# Side-chain swaps in a minibinder against CheW

The binder covered a largely nonpolar surface of the chemotaxis protein CheW from Alphaproteobacteria, where several strands meet their neighboring loops. It had 63 residues and approached this surface with two helices and the loop between them.

Target sequence: MEQAAPQEAAGDQREIVSFRVAGQDFCIDIRYVREIRGWSPTTVLPHAPDYVVGLMNLRGNVIPVIDLSLRLGLGRSEPSQRHVIVITNDGRGTVGLLVDSVSDIMSVPCDELKQPPDVATSHAPAFLEGVFTVDEKLIRVLDLAKAVPSNRAVEE

Starting binder: SDEEELERLIEELYEEILRYVAEIFGDDDDGDGLEYFSEETLESIRIVFPMIIEDILRKRRRQ

Modelled complex:
């Protein structure tokens, strides 16, 4: 009998997709993930910050691709066929996140989400919602709205 | 005024980006101008536009 321990009720769980960026584990809520596909070349977008890799054609839709490593301050990626693009949409439009690889889809109890260690000492990724630990691995919950800003005014 | 000039620059940049994206599809694309983009494409472009503006404004604060 290979019965895993029972999960709690679905209302207390969040389902996430985990992925790796610059040797670190990150995740986002699966509801934001539209598709996961391998890297493909992009077209450079003029005037964009360097963390915007470019634009790609996704089945007739043109979407931007973000070097998530560079966006998070972890260094520029060198995209290759081993890299993965996580296609996301949080209600404002579709964006591709260039990551090193996608790891797992898993459920995490909502109460396992902890704040990152002291904000002053963990300033390095300002784009985190929190962290949790699975099997002794720290997984950083990406705040997608901060990493990929909405079409809101930038006067702040 | 500076504010009016900034707004004009922002509008010109947005149009430049859309024209550039249309040019990517230009010779083999049915589309001319903005009405040929899907809503998903337009929404996605609007995601990157604030990033461009933020970068421009950051550079201006450094002077």
């Amino acid at each position: 009998m290979e019965q895993a321990a029972p999960q709690e009720a679905a209302g207390d769980q969040r389902e996430i997709v985990s992925f790796r960026v610059a040797g670190q584990d990150f995740c986002i809520d699966i509801r934001y993930v539209r598709e996961i596909r391998g890297w493909s070349p992009t077209t450079v977008l003029p005037h964009a910050p360097d963390y915007v890799v470019g634009l790609m054609n996704l089945r007739g839709n043109v979407i931007p691709v973000i070097d998530l490593s560079l966006r998070l301050g972890l260094g520029r990626s060198e995209p290759s066929q081993r890299h993965v693009i996580v296609i996301t949409n949080d209600g404002r439009g579709t964006v591709g996140l260039l990551v090193d690889s996608v790891s797992d889809i898993m459920s995490v109890p909502c109460d396992e989400l902890k704040q990152p260690p002291d904000v002053a000492t963990s300033h390095a990724p300002a784009f985190l919602e929190g962290v949790f630990t699975v099997d002794e691995k720290l997984i950083r919950v990406l705040d997608l709205a901060k990493a990929v800003p909405s079409n809101r005014a930038v006067e702040e | 005024s500076d504010e009016e000039e900034l707004e004009r620059l922002i509008e010109e940049l947005y149009e430049e980006i859309l024209r550039y994206v249309a040019e990517i599809f230009g010779d083999d694309d049915d589309g001319d101008g903005l009405e040929y983009f899907s809503e998903e494409t337009l929404e996605s472009i609007r995601i990157v536009f604030p990033m461009i503006i933020e970068d421009i404004l950051r550079k201006r604060r450094r002077q």

All structures and changes in binding described here came from computation, not experiment. Each variant was compared with the parent sequence, the best design up to that point, and every swap was made in the binder.

1. E40T/V48A came out behind in the prediction. In the binder's second helix, Glu40 had formed a salt bridge with target Arg34 and a hydrogen bond with target Thr94, while Val48 had rested on target Leu45 and Pro64. The variant could not be placed reliably. Losing either the charge or the nonpolar bulk may have mattered.

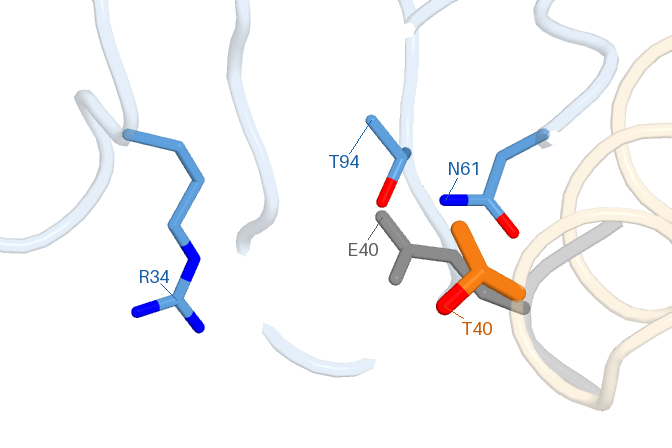
E40T near target Arg34, Asn61 and Thr94, with the old side chain gray, the new one orange and target residues blue. The close-ups each come from a single predicted structure, whose polar contacts are dashed; a bond that most other predictions lack is treated as absent in the text.

2. F25V/S44H was predicted to bind more weakly. Binder Phe25, in the first helix, had covered target Asn57 and Val62, and binder Ser44, in the second, had hydrogen-bonded to the backbone of target Thr94. Histidine may have crowded that spot, but the binding arrangement was uncertain and the swaps could not be judged separately.

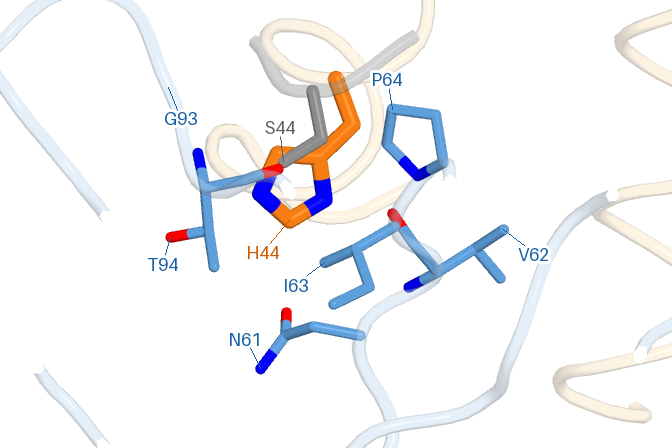
S44H beside target Ile63, Pro64 and Thr94.

3. L13A was expected to reduce affinity. Binder Leu13, in the first helix, had only grazed target His47, yet with alanine no dependable complex emerged. So faint a contact did not explain the result.

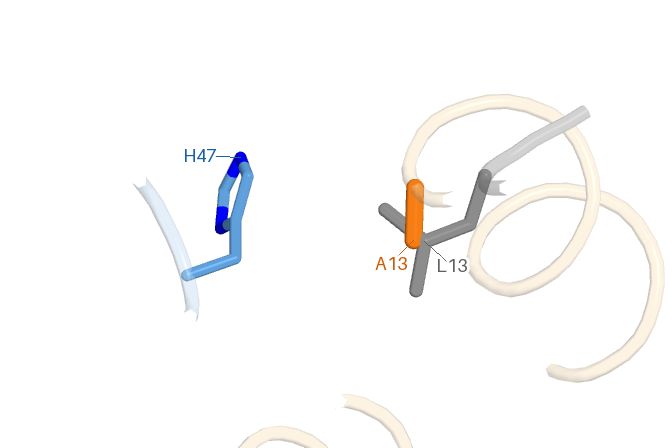
L13A next to target His47.

4. With D55N, the modelled interaction got stronger. Late in the second helix, binder Asp55 had simply leaned on target Pro49. Asparagine kept that contact and added hydrogen bonds to the backbone of target His47 and Ala48. Its amide can donate hydrogen bonds, unlike a charged aspartate, which probably suited this loop. The swap entered the parent sequence.

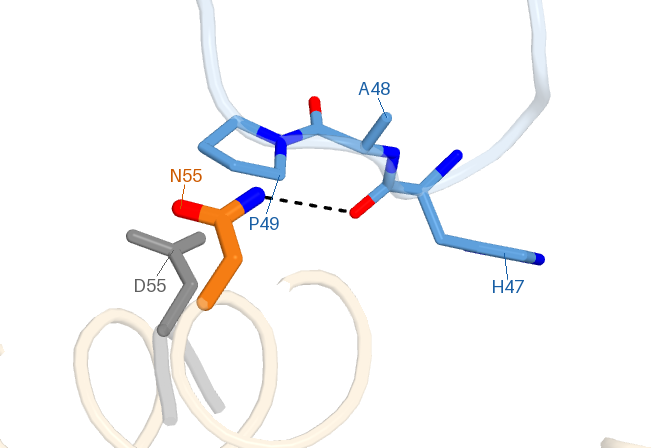
D55N against target His47, Ala48 and Pro49.

5. L42R came out behind in the prediction. Neither leucine nor arginine at this second-helix position touched the target consistently. Elsewhere, binder Ile17 lost target Leu45 and binder Phe25 gained target Met56, so the effect may have been indirect, through the way the helices sat together.

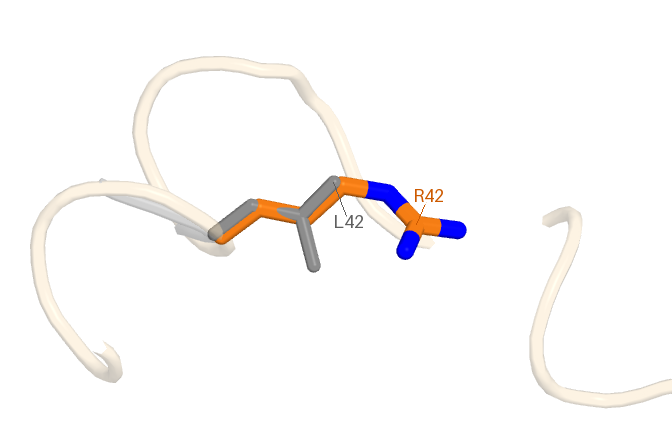
L42R, with no target residue close enough to draw.

6. For Y20H/I52V, the modelled interaction got weaker. Histidine at binder position 20 kept the tyrosine's hydrogen bond to the backbone of target Val44 but lost its packing on Thr43, Leu45 and Pro46. The shorter valine at binder position 52 held target His47 and Ala48 but also let go of Leu45. Together they left that leucine less covered, a plausible cost.

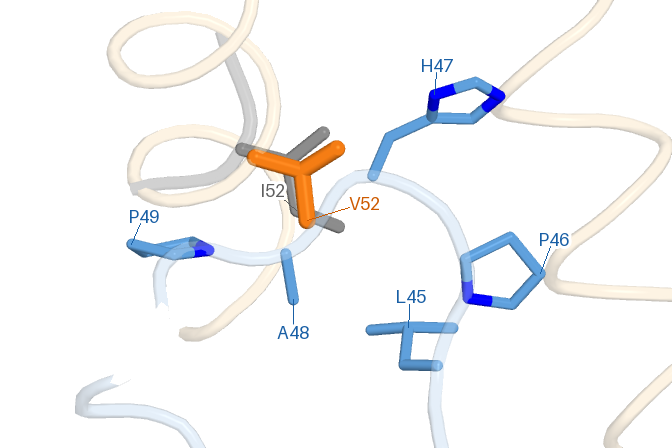
I52V along the target loop from Leu45 to Pro49.

7. I52K was predicted to bind far more weakly. Binder Ile52 had nestled against target Leu45, His47 and Ala48, and the lysine variant found no trustworthy placement. A charged group was probably hard to accommodate on this mostly nonpolar patch.

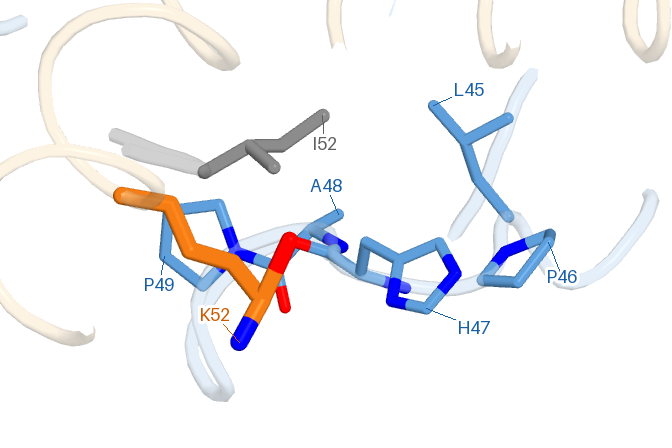
I52K facing target Leu45, His47 and Ala48.

8. Y20F/V48P left predicted affinity about the same. Lacking the hydroxyl, binder Phe20 lost the bond to target Val44, along with the contact with Leu45, but stayed on Thr43 and Pro46. Binder Pro48 kept valine's partners, target Leu45 and Pro64, and added Val52. Proline often strains a helix, but its compact nonpolar ring seemed tolerated here. Neither swap was kept.

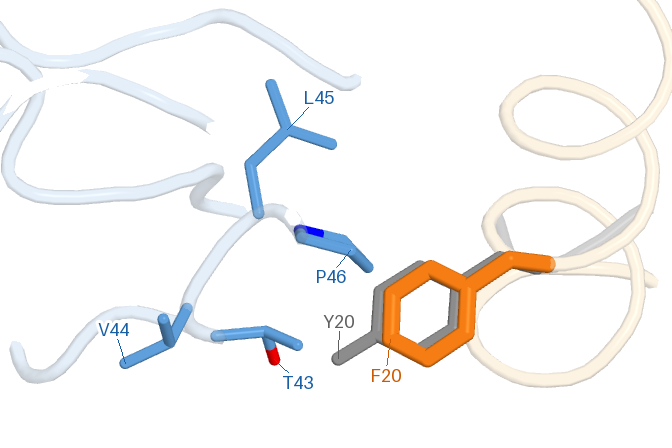
Y20F beside target Thr43, Val44, Leu45 and Pro46.

9. S44G was expected to enhance affinity. Binder Ser44 had touched target Ile63 and bonded to the backbone of Thr94, whereas glycine merely brushed Pro64. Binder Glu43 gained target Gly93, although binder Val48 lost target Pro64. Removing the side chain may have let the helix settle more comfortably, outweighing the lost hydrogen bond. Glycine was carried forward.

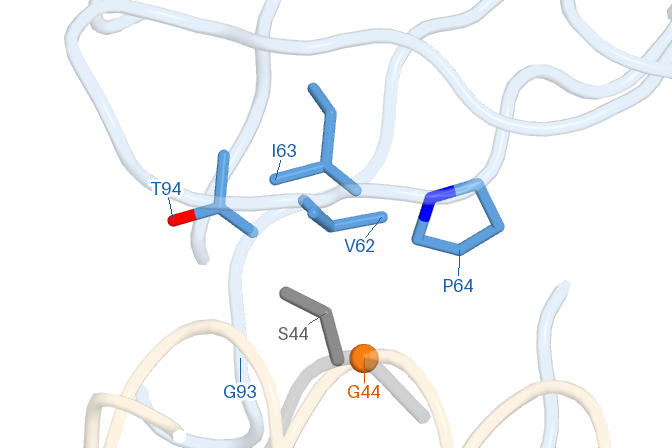
S44G opposite target Ile63, Pro64 and Thr94.

10. F25L/E43A came out ahead in the prediction. Binder Phe25 had spread across target Thr43, Leu55, Met56, Asn57 and Val62, while leucine touched only Gly60 and Val62. Neighboring binder Ile24 took over Leu55 and Asn57, its backbone hydrogen-bonding to the latter. Binder Ala43 largely gave up glutamate's contact with target Gly93. Smaller side chains may have eased the fit, though neither swap could be credited alone. Both joined the parent sequence.

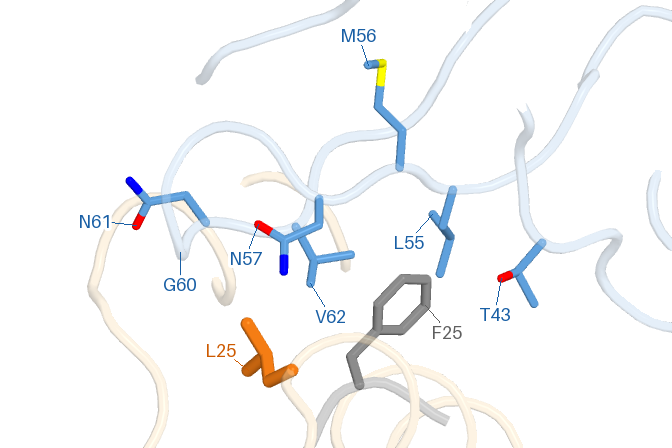
F25L among target Leu55, Asn57, Gly60 and Val62.

11. E16D/E40R/R46K/V48I was expected to reduce affinity sharply. In the parent, binder Glu16 had touched target Pro46, binder Glu40 had lain on target Asn61, and binder Arg46 had skimmed target Asn151. Binder Val48 had fitted among target Leu45, Val52 and Pro64. The new complex was too uncertain to interpret. Charge reversal at position 40 and extra bulk at 48 were both plausible causes.

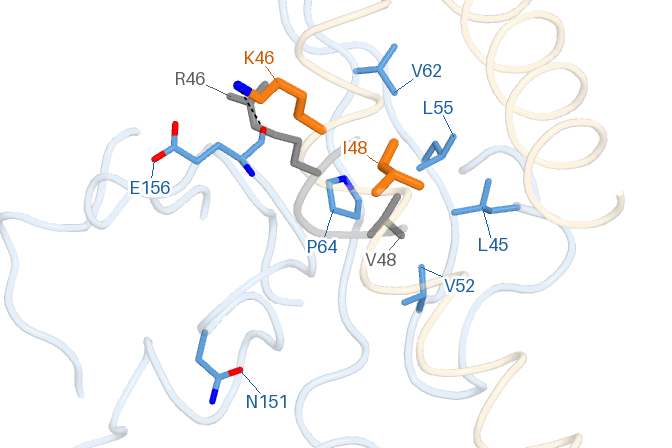
V48I and R46K with target Leu45, Val52, Pro64 and Asn151.

12. V48A/I52V was predicted to bind more weakly. Binder Val52 retained isoleucine's partners, target Leu45, His47 and Ala48. Binder Ala48, however, scarcely reached target Leu45, Leu55 and Pro64, replacing valine's firm packing. An underfilled hollow at position 48 was the likelier explanation.

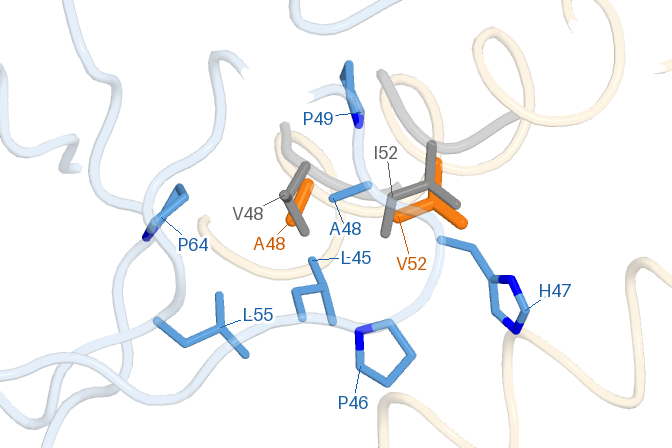
I52V and V48A around target Leu45, His47, Ala48 and Pro64.

13. M51W came out behind in the prediction. From the second helix, binder Met51 had reached target Tyr51, Val52, Ile66, Val148 and Pro149. Tryptophan exchanged Tyr51 for Pro49 and added a hydrogen bond to the backbone of Pro149. The contacts gave no clear reason for the decline, though a rigid ring may have fitted this pocket less well than flexible methionine.

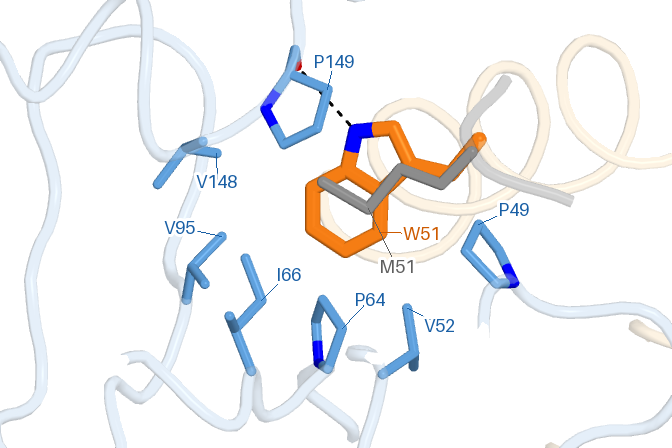
M51W among target Pro49, Val52, Ile66, Val148 and Pro149.

14. With L13A/E16D/I17L/Y20T, the modelled interaction got stronger. All four swaps lay in the first helix. Binder Ala13 now rested on target His47, and binder Asp16 hydrogen-bonded to that histidine while keeping glutamate's contact with Pro46. Binder Leu17 reached target Leu45, which isoleucine had not held steadily. Binder Thr20 kept target Leu45 but traded Thr43 and Pro46 for Leu55. The helix apparently fitted the loop better as a whole, and all four were kept, including L13A, which had been unfavorable alone in an earlier parent.

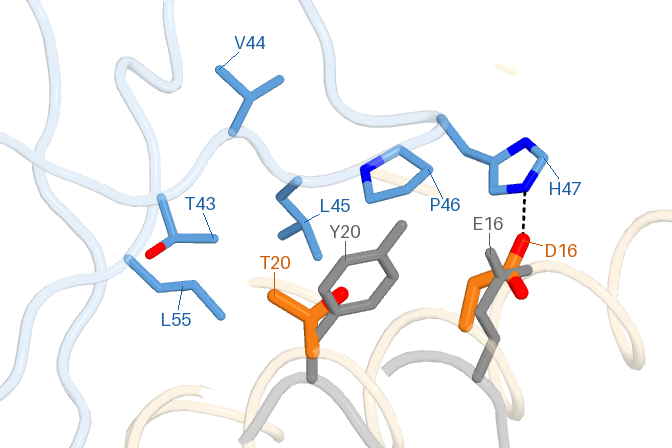
Y20T and E16D near target Leu45, Pro46, His47 and Leu55.

15. G44Q was expected to reduce affinity. Where binder Gly44 had hardly met the target, glutamine lay against Val62 and Thr94 and hydrogen-bonded to their backbones. Meanwhile, binder Ser38 and Glu40 lost their hydrogen bonds to target Asn61 and Thr94, respectively, and binder Ile24 left target Val62. The larger side chain seemed to gain contacts at its neighbors' expense.

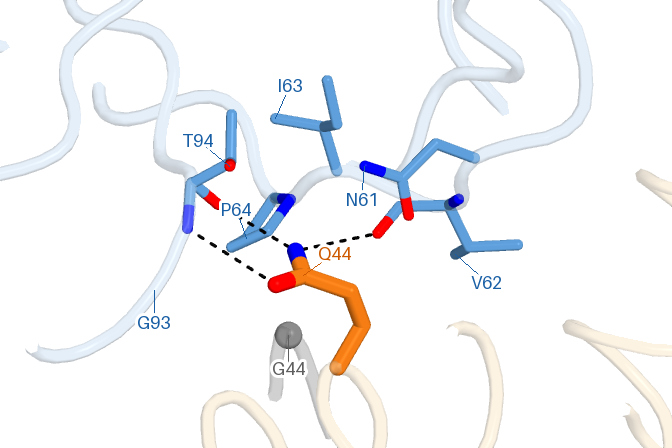
G44Q against target Val62 and Thr94.

16. I10L made no appreciable difference to predicted binding. This first-helix position had no lasting contact with the target as either isoleucine or leucine, and the two are similar in size and chemistry. The parent sequence stayed as it was.

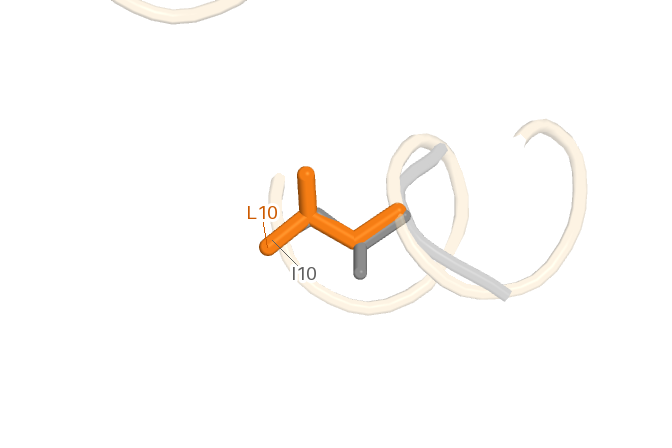
I10L, with no target residue within drawing range.

17. D16Y/A43E/V48M/N55V came out far behind in the prediction. Binder Tyr16 lost aspartate's hydrogen bond to target His47, and binder Val55 could not replace asparagine's bonds to the backbone of target His47 and Ala48. Binder Glu43 touched target Gly93 again. Binder Met48 moved off target Leu45 onto Leu55, and binder Ile52 lost target Leu45 and Ala48. The grip on this loop had loosened in several places, so no single swap could be blamed.

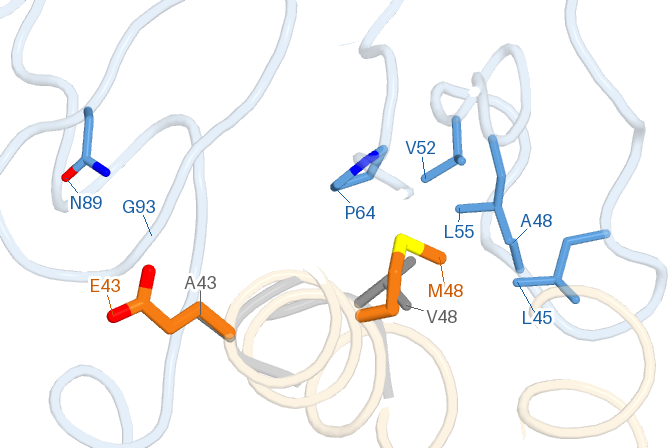
V48M and A43E with target Leu45, Val52, Leu55, Pro64 and Gly93.

18. I52V came out about level in the prediction and was not adopted. Binder Val52 lost isoleucine's contact with target Leu45 but kept His47 and Ala48. This suggested that Y20H and V48A had driven the declines in variants 6 and 12, although those had different parents.

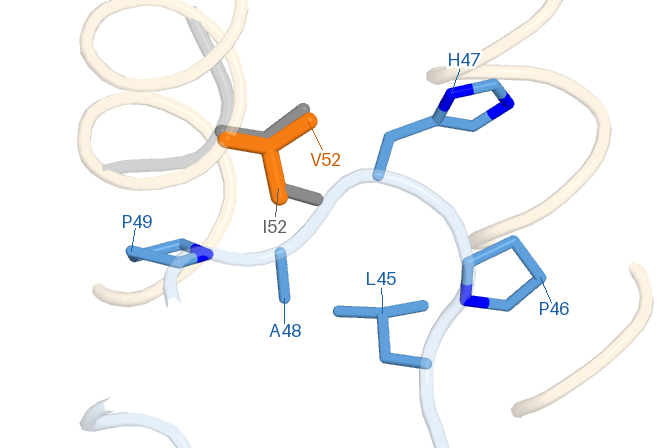
I52V beside target Leu45, His47 and Ala48.

The best design was variant 14, which carried L13A/E16D/I17L/Y20T/F25L/E43A/S44G/D55N. It was predicted to bind far more tightly than the starting binder, and its interface was modelled with confidence.

Final binder: SDEEELERLIEEAYEDLLRTVAEILGDDDDGDGLEYFSEETLAGIRIVFPMIIENILRKRRRQ

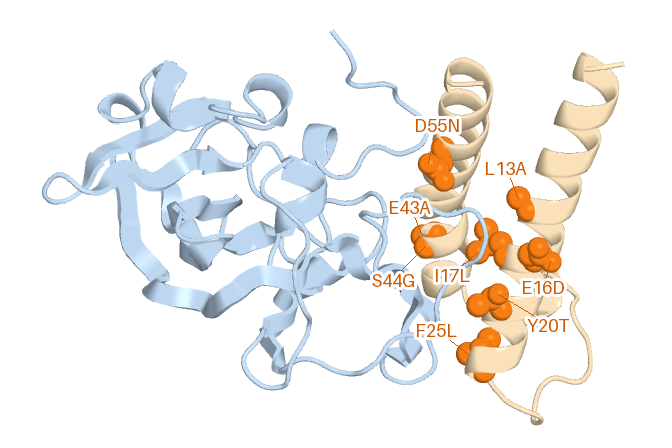
The final complex, with the target pale blue, the binder pale orange and side chains that differ from the start as orange spheres.

The predictions favored a nonpolar core of modestly sized side chains. Binder Leu17, Thr20, Val48 and Ile52 surrounded target Leu45, while binder Val21, Ile24 and Leu25 covered target Val62. Position 48 appeared to need a compact nonpolar residue such as valine, position 52 accepted isoleucine or valine, and methionine at 51 suited the pocket by target Ile66 and Val148. Glycine was preferred at binder position 44, opposite the target's strand.

Around that core, the predictions favored well-placed polar groups, most clearly an amide at binder position 55 for the backbone of target His47 and Ala48. Binder Asp16 bonded to target His47, and binder Ser38, Glu40 and Thr41 to target Asn61, Thr94 and the Val62 backbone, respectively, though none was tested alone. The predictions argued against lysine at binder position 52, tryptophan at 51, arginine at 42 and bulk at 44, even where a larger side chain offered new hydrogen bonds.